Client: What surface does this minibinder cover on its target, a bacterial DUF3800 domain-containing protein?

Target sequence: MGIVMFVDETTSGSRSDGWGLEIAEERLAVGELIRRRVFQEVAEYNARTPAVFQGLVQPEDTERVLNGYALRTPRRIDPETQTELALKAFAGNGFLVLVGDRQVTELDEEIDLVLGTEVTFLKLVPLVGG

Starting binder: SLLEDALAEAEKNGAEFVADYEKNTGASKKEVAAAREPADDIVGFLARTMRRNSSPESIENLFKWQGKLFEMLYPRMVAAQ

A model of the two together, with the target as the first chain:
Amino acid sequence: MGIVMFVDETTSGSRSDGWGLEIAEERLAVGELIRRRVFQEVAEYNARTPAVFQGLVQPEDTERVLNGYALRTPRRIDPETQTELALKAFAGNGFLVLVGDRQVTELDEEIDLVLGTEVTFLKLVPLVGG
Amino acid sequence: SLLEDALAEAEKNGAEFVADYEKNTGASKKEVAAAREPADDIVGFLARTMRRNSSPESIENLFKWQGKLFEMLYPRMVAAQ
């Protein structure tokens, strides 16, 4: 048990400082890890409902902006719906999940979670002009 | 060195990707220029990651990632034509 570090990175070199999530299990399926991350980021958003959701995938009825997804109407986000979007995005290669230097490709693949395990969520930068 | 050889290979793969894109799709000069930036981004990602961890195992995994990233990029470039 310990803190798993989540890092967001784009191919252009944008890389977050990372943030930690406490996870009691010593190993966890990738799908459950994604769910845990999404539930946390939704809970943090719902506490204050700022104009911009800073999370893994785009919620419904939002616009992409420089630092996340702007909501058209102030509202709470449903963590179950958001998790379904994230799992669909993973299955469609909307982002890659890297554990240290290894890609994990299946939702049911289990990851050993040692102290200081770093999980990177890697996205391509959208094409310019589009 | 192993790191220097790996960095050169990553660059070569990026150049080959853009050349294959042009050849296989008949991409215009403008489209080829637009493809270089995201291809160079992928090469840059590998380079940064190799500098953090240059073990032979890490480098082998990174070339698998490079291939996957190009597989993700290619249909986006074709769709943008």

Consultant: Its second and third helices lie across leucine-rich strands and the neighbouring loops, with charged and polar residues alongside. All structures and binding effects here are computed rather than measured.

Client: Call the best binder so far the template. What happens with R48T and L69I? Binder Arg48 forms a salt bridge with target Glu9 and a hydrogen bond to the Thr11 backbone, while binder Leu69 touches target Leu96 and Leu122.

Consultant: Predicted affinity falls, and the variant has no reliable placement. Threonine probably cannot reach arginine's partners, but either edit could be responsible.

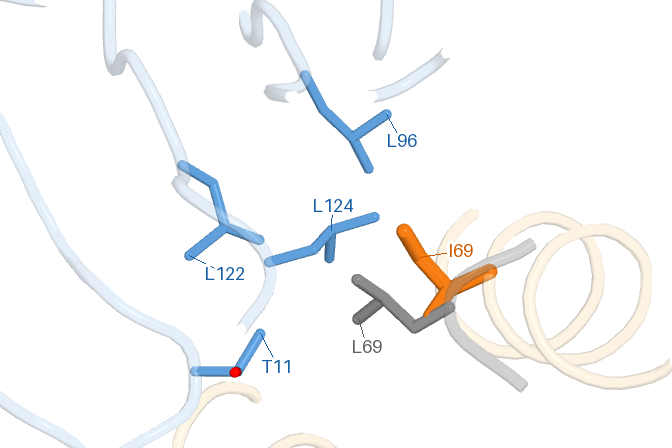
Binder edit L69I, with the old side chain gray, the new one orange, and target Thr11, Leu96, Leu122 and Leu124 blue. Dashes in these pictures mark polar contacts in a single prediction; the description keeps to bonds found in a majority of the models.

Client: What about D41L in helix 2, where aspartate rests against target Thr11 and Ser12?

Consultant: It comes out behind in the prediction. Its contacts are uncertain, but leucine may be a poor partner for these small, hydroxyl-bearing loop residues.

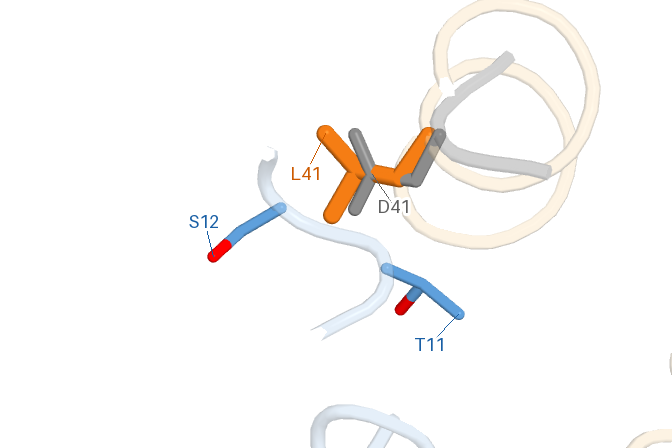
D41L beside target Thr11 and Ser12.

Client: And M72V with A80I, in helix 3? Met72 meets target Asn93, Leu96 and Leu124, while Ala80 only grazes target Leu127.

Consultant: Predicted affinity rises sharply, and this becomes the template. Val72 keeps target Asn93 and Leu96, and Ile80 lies against target Leu127 and Gly129. Valine may fit more compactly while isoleucine covers more of the loop, though their contributions cannot be separated.

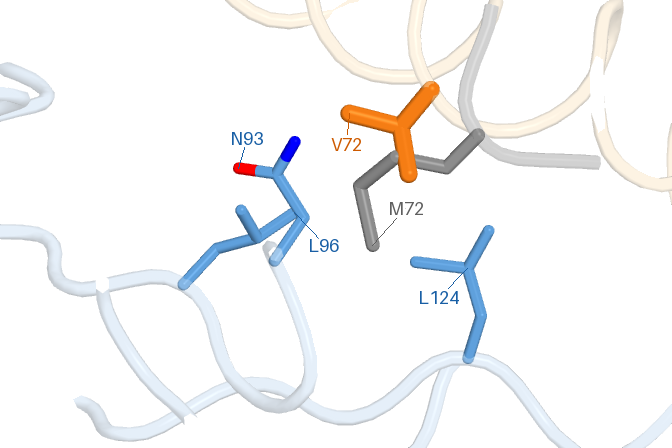
M72V with target Asn93, Leu96 and Leu124.

Client: How do N61R and M77F fare on that helix? Asn61 hydrogen-bonds to target Asp101, and Met77 touches target Leu127.

Consultant: Predicted binding is greatly reduced, with no dependable pose. Arginine near an aspartate sounds attractive, but either bulkier side chain might disturb the fit.

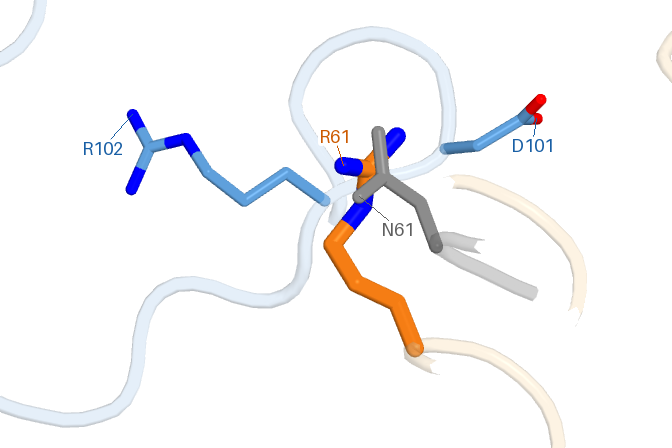
N61R near target Asp101 and Arg102.

Client: Binder Phe45, in helix 2, sits against target Glu9 and Leu122. What does F45Y do?

Consultant: Predicted binding is essentially unchanged, so the template stays. Tyrosine keeps both partners, although binder Arg48 loses its links to target Glu9 and Thr10. The shared aromatic ring probably preserves the packing.

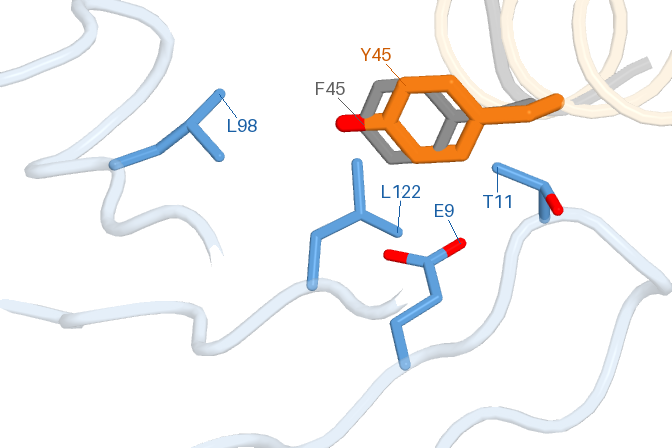
F45Y among target Glu9, Thr11, Leu98 and Leu122.

Client: And V72S, where valine contacts target Asn93 and Leu96?

Consultant: That variant comes out far behind in the prediction. Serine hydrogen-bonds to the backbone of target Asn93 but loses Leu96, and binder Arg48 loses its salt bridge. The new bond apparently cannot replace nonpolar packing.

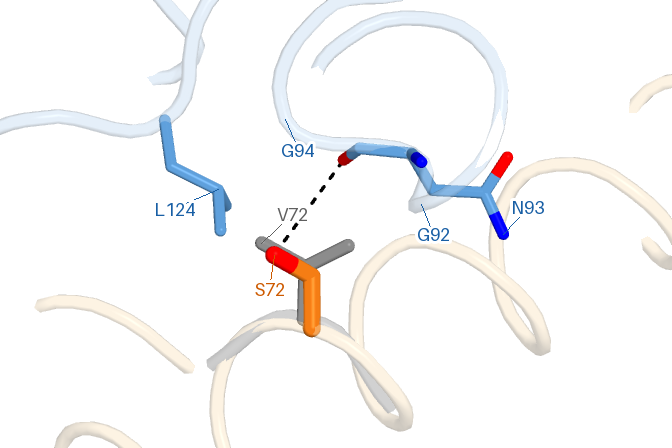
V72S, with the old binder laid onto the new pose, near target Gly92, Asn93, Gly94 and Leu124.

Client: What if F45I replaces the ring lying against target Glu9 and Leu122?

Consultant: Predicted affinity falls steeply, and no clear pose emerges. Since tyrosine is tolerated, hydrophobicity alone seems insufficient: a short, branched side chain probably lacks the ring's reach and flat face.

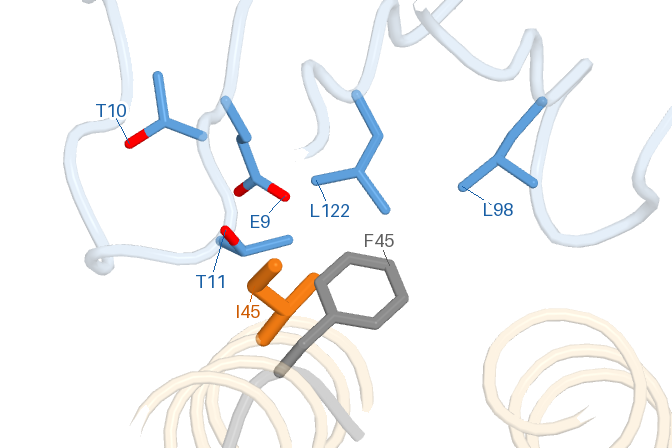
F45I with target Glu9, Thr11, Leu98 and Leu122.

Client: In this template, binder Leu69 touches target Leu122. How does L69H do?

Consultant: Predicted binding is much reduced. The new contacts are unresolved, but burying histidine's polar nitrogens against a leucine is plausibly costly.

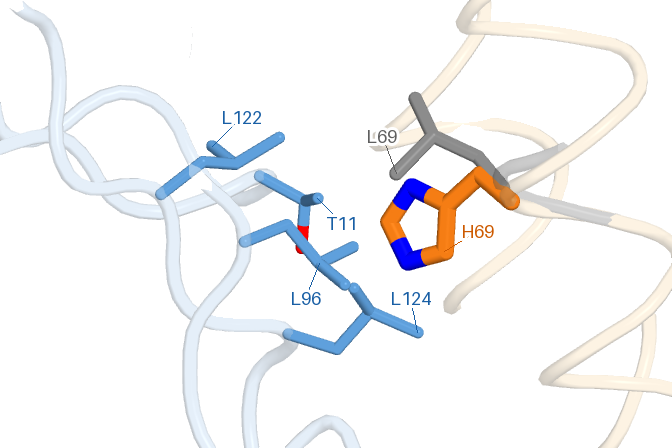
L69H laid onto the template's pose, by target Thr11, Leu96, Leu122 and Leu124.

Client: What about F45N with I80H? Phe45 meets target Glu9 and Leu122, and Ile80 meets target Leu127 and Gly129.

Consultant: The pair lands far behind in the prediction, without a trustworthy placement. Both edits put polar groups where nonpolar ones pack, so either could account for it.

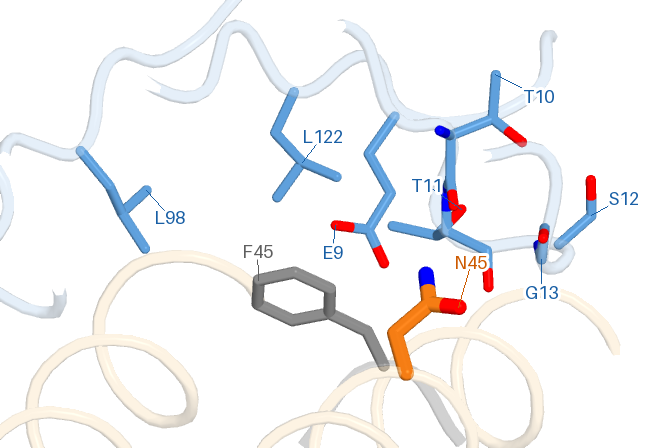
F45N laid onto the template's pose, with target residues including Glu9, Thr11 and Leu122.

Client: Binder Ser58, in helix 3, hydrogen-bonds to target Asp101. What follows from S58Y?

Consultant: A large fall in predicted affinity, with the pose left uncertain. Tyrosine also has a hydroxyl, but holds it much farther out, probably too far to keep that bond.

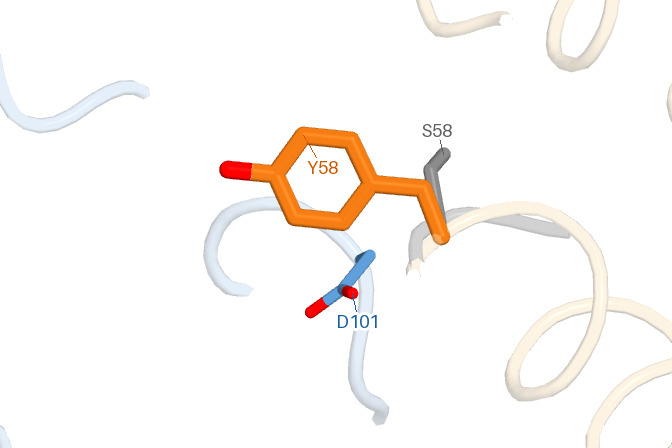
S58Y beside target Asp101.

Client: And I80M, at the helix end that touches target Leu127 and Gly129?

Consultant: Predicted binding holds about level, and the template keeps isoleucine. Methionine reaches the same two residues, suggesting that this site accepts more than one nonpolar shape.

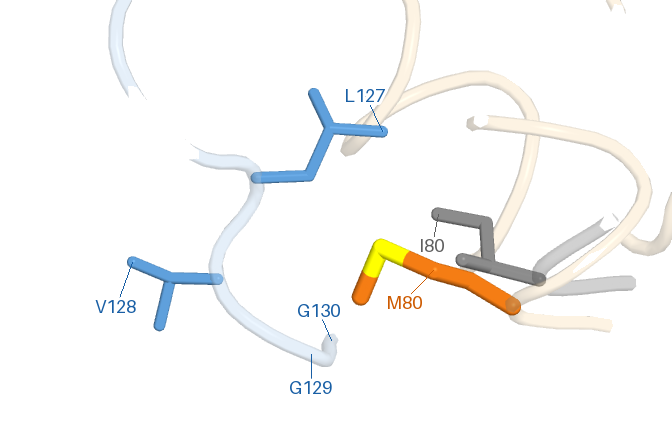
I80M along target Leu127, Val128, Gly129 and Gly130.

Client: How about F45M with W65K? Phe45 contacts target Glu9 and Leu122, while Trp65 in helix 3 spans target Leu96, Leu98, Gln103 and Leu122.

Consultant: Predicted binding is heavily reduced, and the binder cannot be placed reliably. Two aromatic rings disappear and a charge arrives near leucines; any of these changes might contribute.

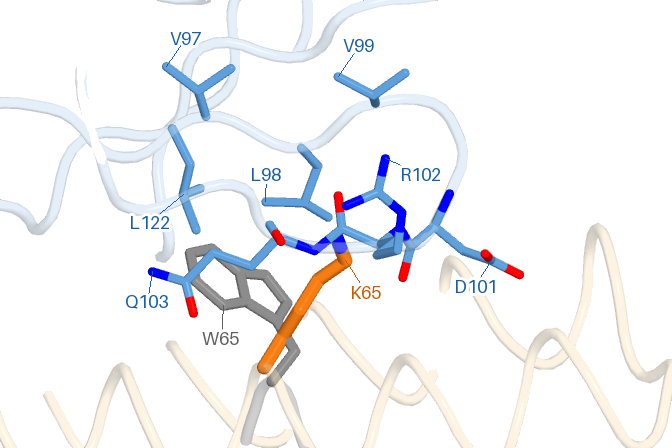
W65K laid onto the template's pose, with target residues including Leu98, Gln103 and Leu122.

Client: What does R48S do alone? Arg48 pairs with target Glu9, bonds to the backbone of Thr10 and Thr11, and touches Gly13.

Consultant: Predicted affinity drops a long way. There is no firm pose to inspect, but serine is uncharged and presumably too short to maintain that network.

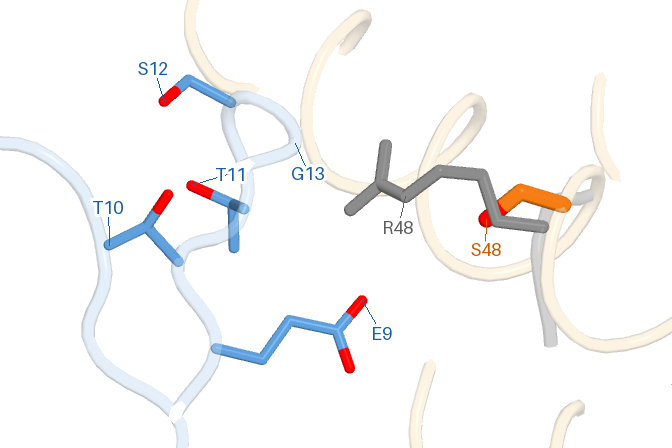
R48S laid onto the template's pose, beside target Glu9 through Gly13.

Client: Binder Ile42, in helix 2, only brushes target Thr11. What about I42F?

Consultant: It comes out far behind in the prediction, with no settled placement. So slight an original contact does not explain this, though the ring may lack room.

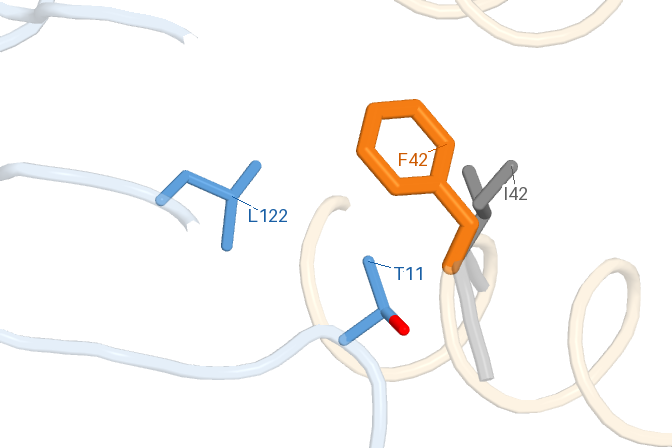
I42F near target Thr11 and Leu122.

Client: And N53D with R76L? Asn53, in a binder loop, hardly reaches target Asp101; Arg76, in helix 3, hydrogen-bonds to the backbone of target Asn93.

Consultant: Predicted binding is sharply reduced, and the geometry is unclear. The new aspartate might repel target Asp101, and leucine's side chain cannot donate a hydrogen bond, but neither effect is isolated.

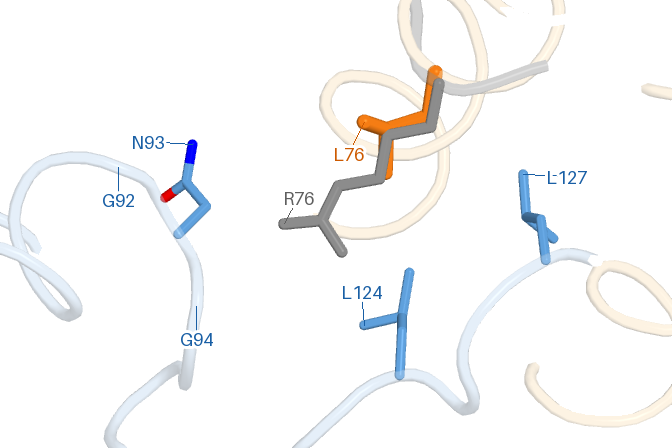
R76L laid onto the template's pose, with target residues including Asn93, Leu124 and Leu127.

Client: Binder Thr49, in helix 2, has no consistent target contact. What happens with T49R?

Consultant: Predicted affinity rises, and the edit joins the template. Arg49 forms salt bridges with target Glu9 and Asp101, hydrogen-bonds to Thr120 and the Gly100 backbone, and lies against Leu98. That reach apparently outweighs the nearby positive charge of target Arg15 and the loss of the Glu9 bridges from binder Arg48 and Arg52.

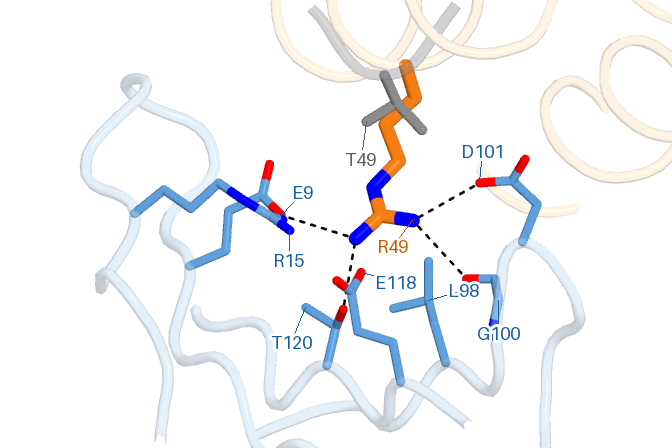
T49R among target Glu9, Arg15, Leu98, Gly100, Asp101, Glu118 and Thr120.

Client: What about D41N with L62F? Asp41 touches target Thr11 and Ser12, and Leu62 in helix 3 now touches target Asp101.

Consultant: This variant comes out behind in the prediction. Both new residues keep those partners, but binder Arg49 loses its bridge to target Asp101. That loss may matter, whichever edit causes it.

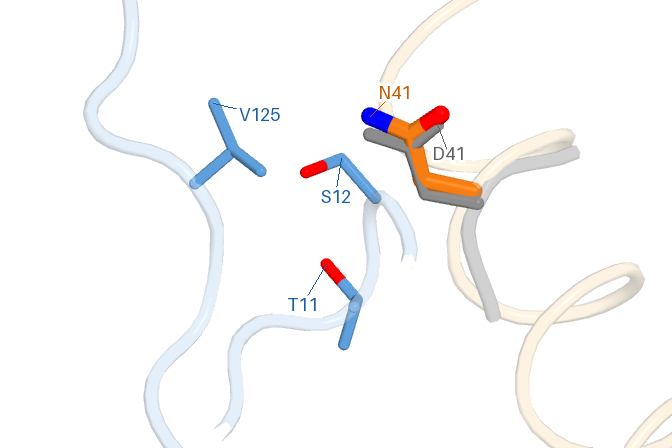
D41N with target Thr11, Ser12 and Val125.

Client: And W65L? Trp65 now covers target Leu96, Val97, Leu98 and Gln103, and hydrogen-bonds to the Asp101 backbone.

Consultant: Predicted binding is improved, making this the template. Leu65 touches only target Leu98, but binder Ile42, Phe45 and Leu69 all gain contact with target Thr11. A smaller nonpolar residue may let both helices settle more snugly.

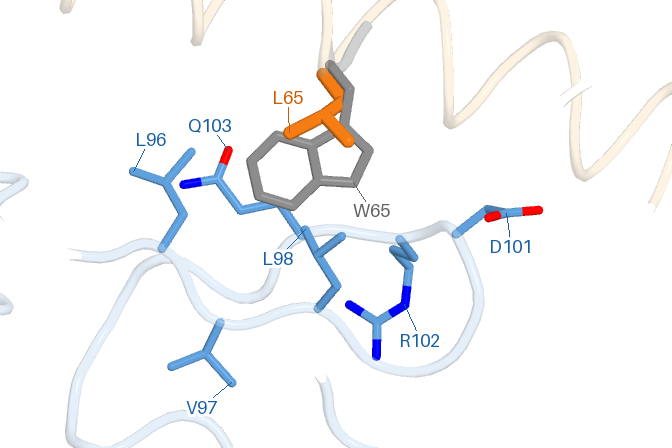
W65L beside target Leu96, Val97, Leu98, Asp101, Arg102 and Gln103.

Client: Binder Asp41 still rests on target Thr11 and Ser12. How does D41F fare?

Consultant: Predicted affinity falls, so aspartate stays. Phenylalanine keeps both partners and adds target Val125, while binder Ile42 loses target Thr11. As with leucine here, a nonpolar group seems less suited to this polar loop.

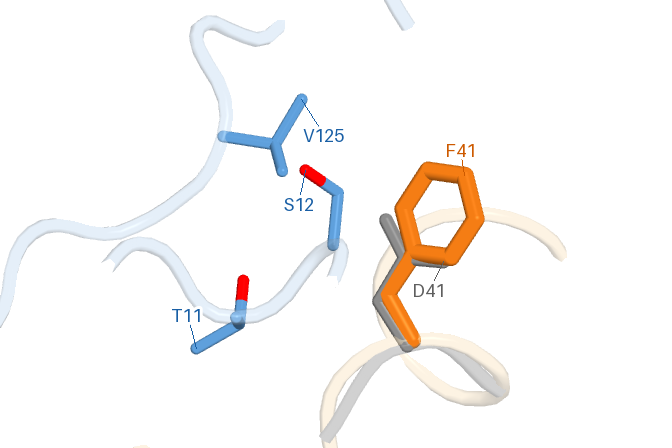
D41F near target Thr11, Ser12 and Val125.

Client: Which design is best overall?

Consultant: The one carrying T49R, W65L, M72V and A80I, which comes out far ahead of the start in the prediction.

Its sequence: SLLEDALAEAEKNGAEFVADYEKNTGASKKEVAAAREPADDIVGFLARRMRRNSSPESIENLFKLQGKLFEVLYPRMVAIQ

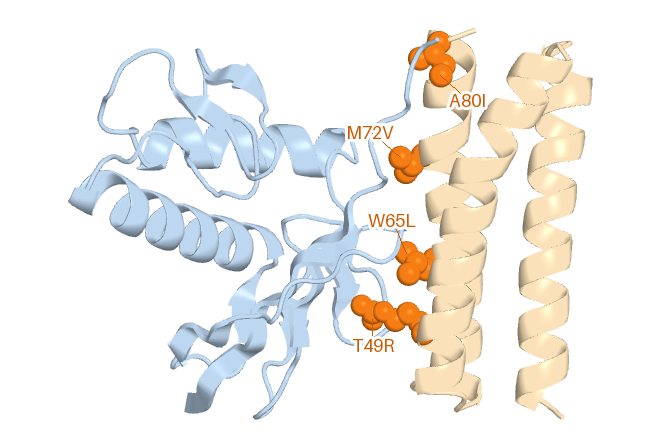
The whole final complex, target pale blue and binder pale orange, with side chains that differ from the start as orange spheres.

Client: So what does this target want from a binder?

Consultant: On helix 2, the predictions favor an aromatic ring at 45 against target Glu9 and Leu122, an arginine at 48 reaching the target's Thr11 backbone, and another at 49 bridging target Glu9 and Asp101. Aspartate is preferred at 41.

On helix 3, they favor moderately sized nonpolar side chains along the target's leucines: leucine at 65 and 69, valine at 72, and isoleucine or methionine at 80. A small serine at 58 suits target Asp101.

They argue against bulky rings at binder positions 42 and 58, nonpolar residues at 41, polar ones at 69 and 72, and losing the ring at 45 or the long cationic side chain at 48. A residue that touches more of the target does not necessarily improve predicted binding.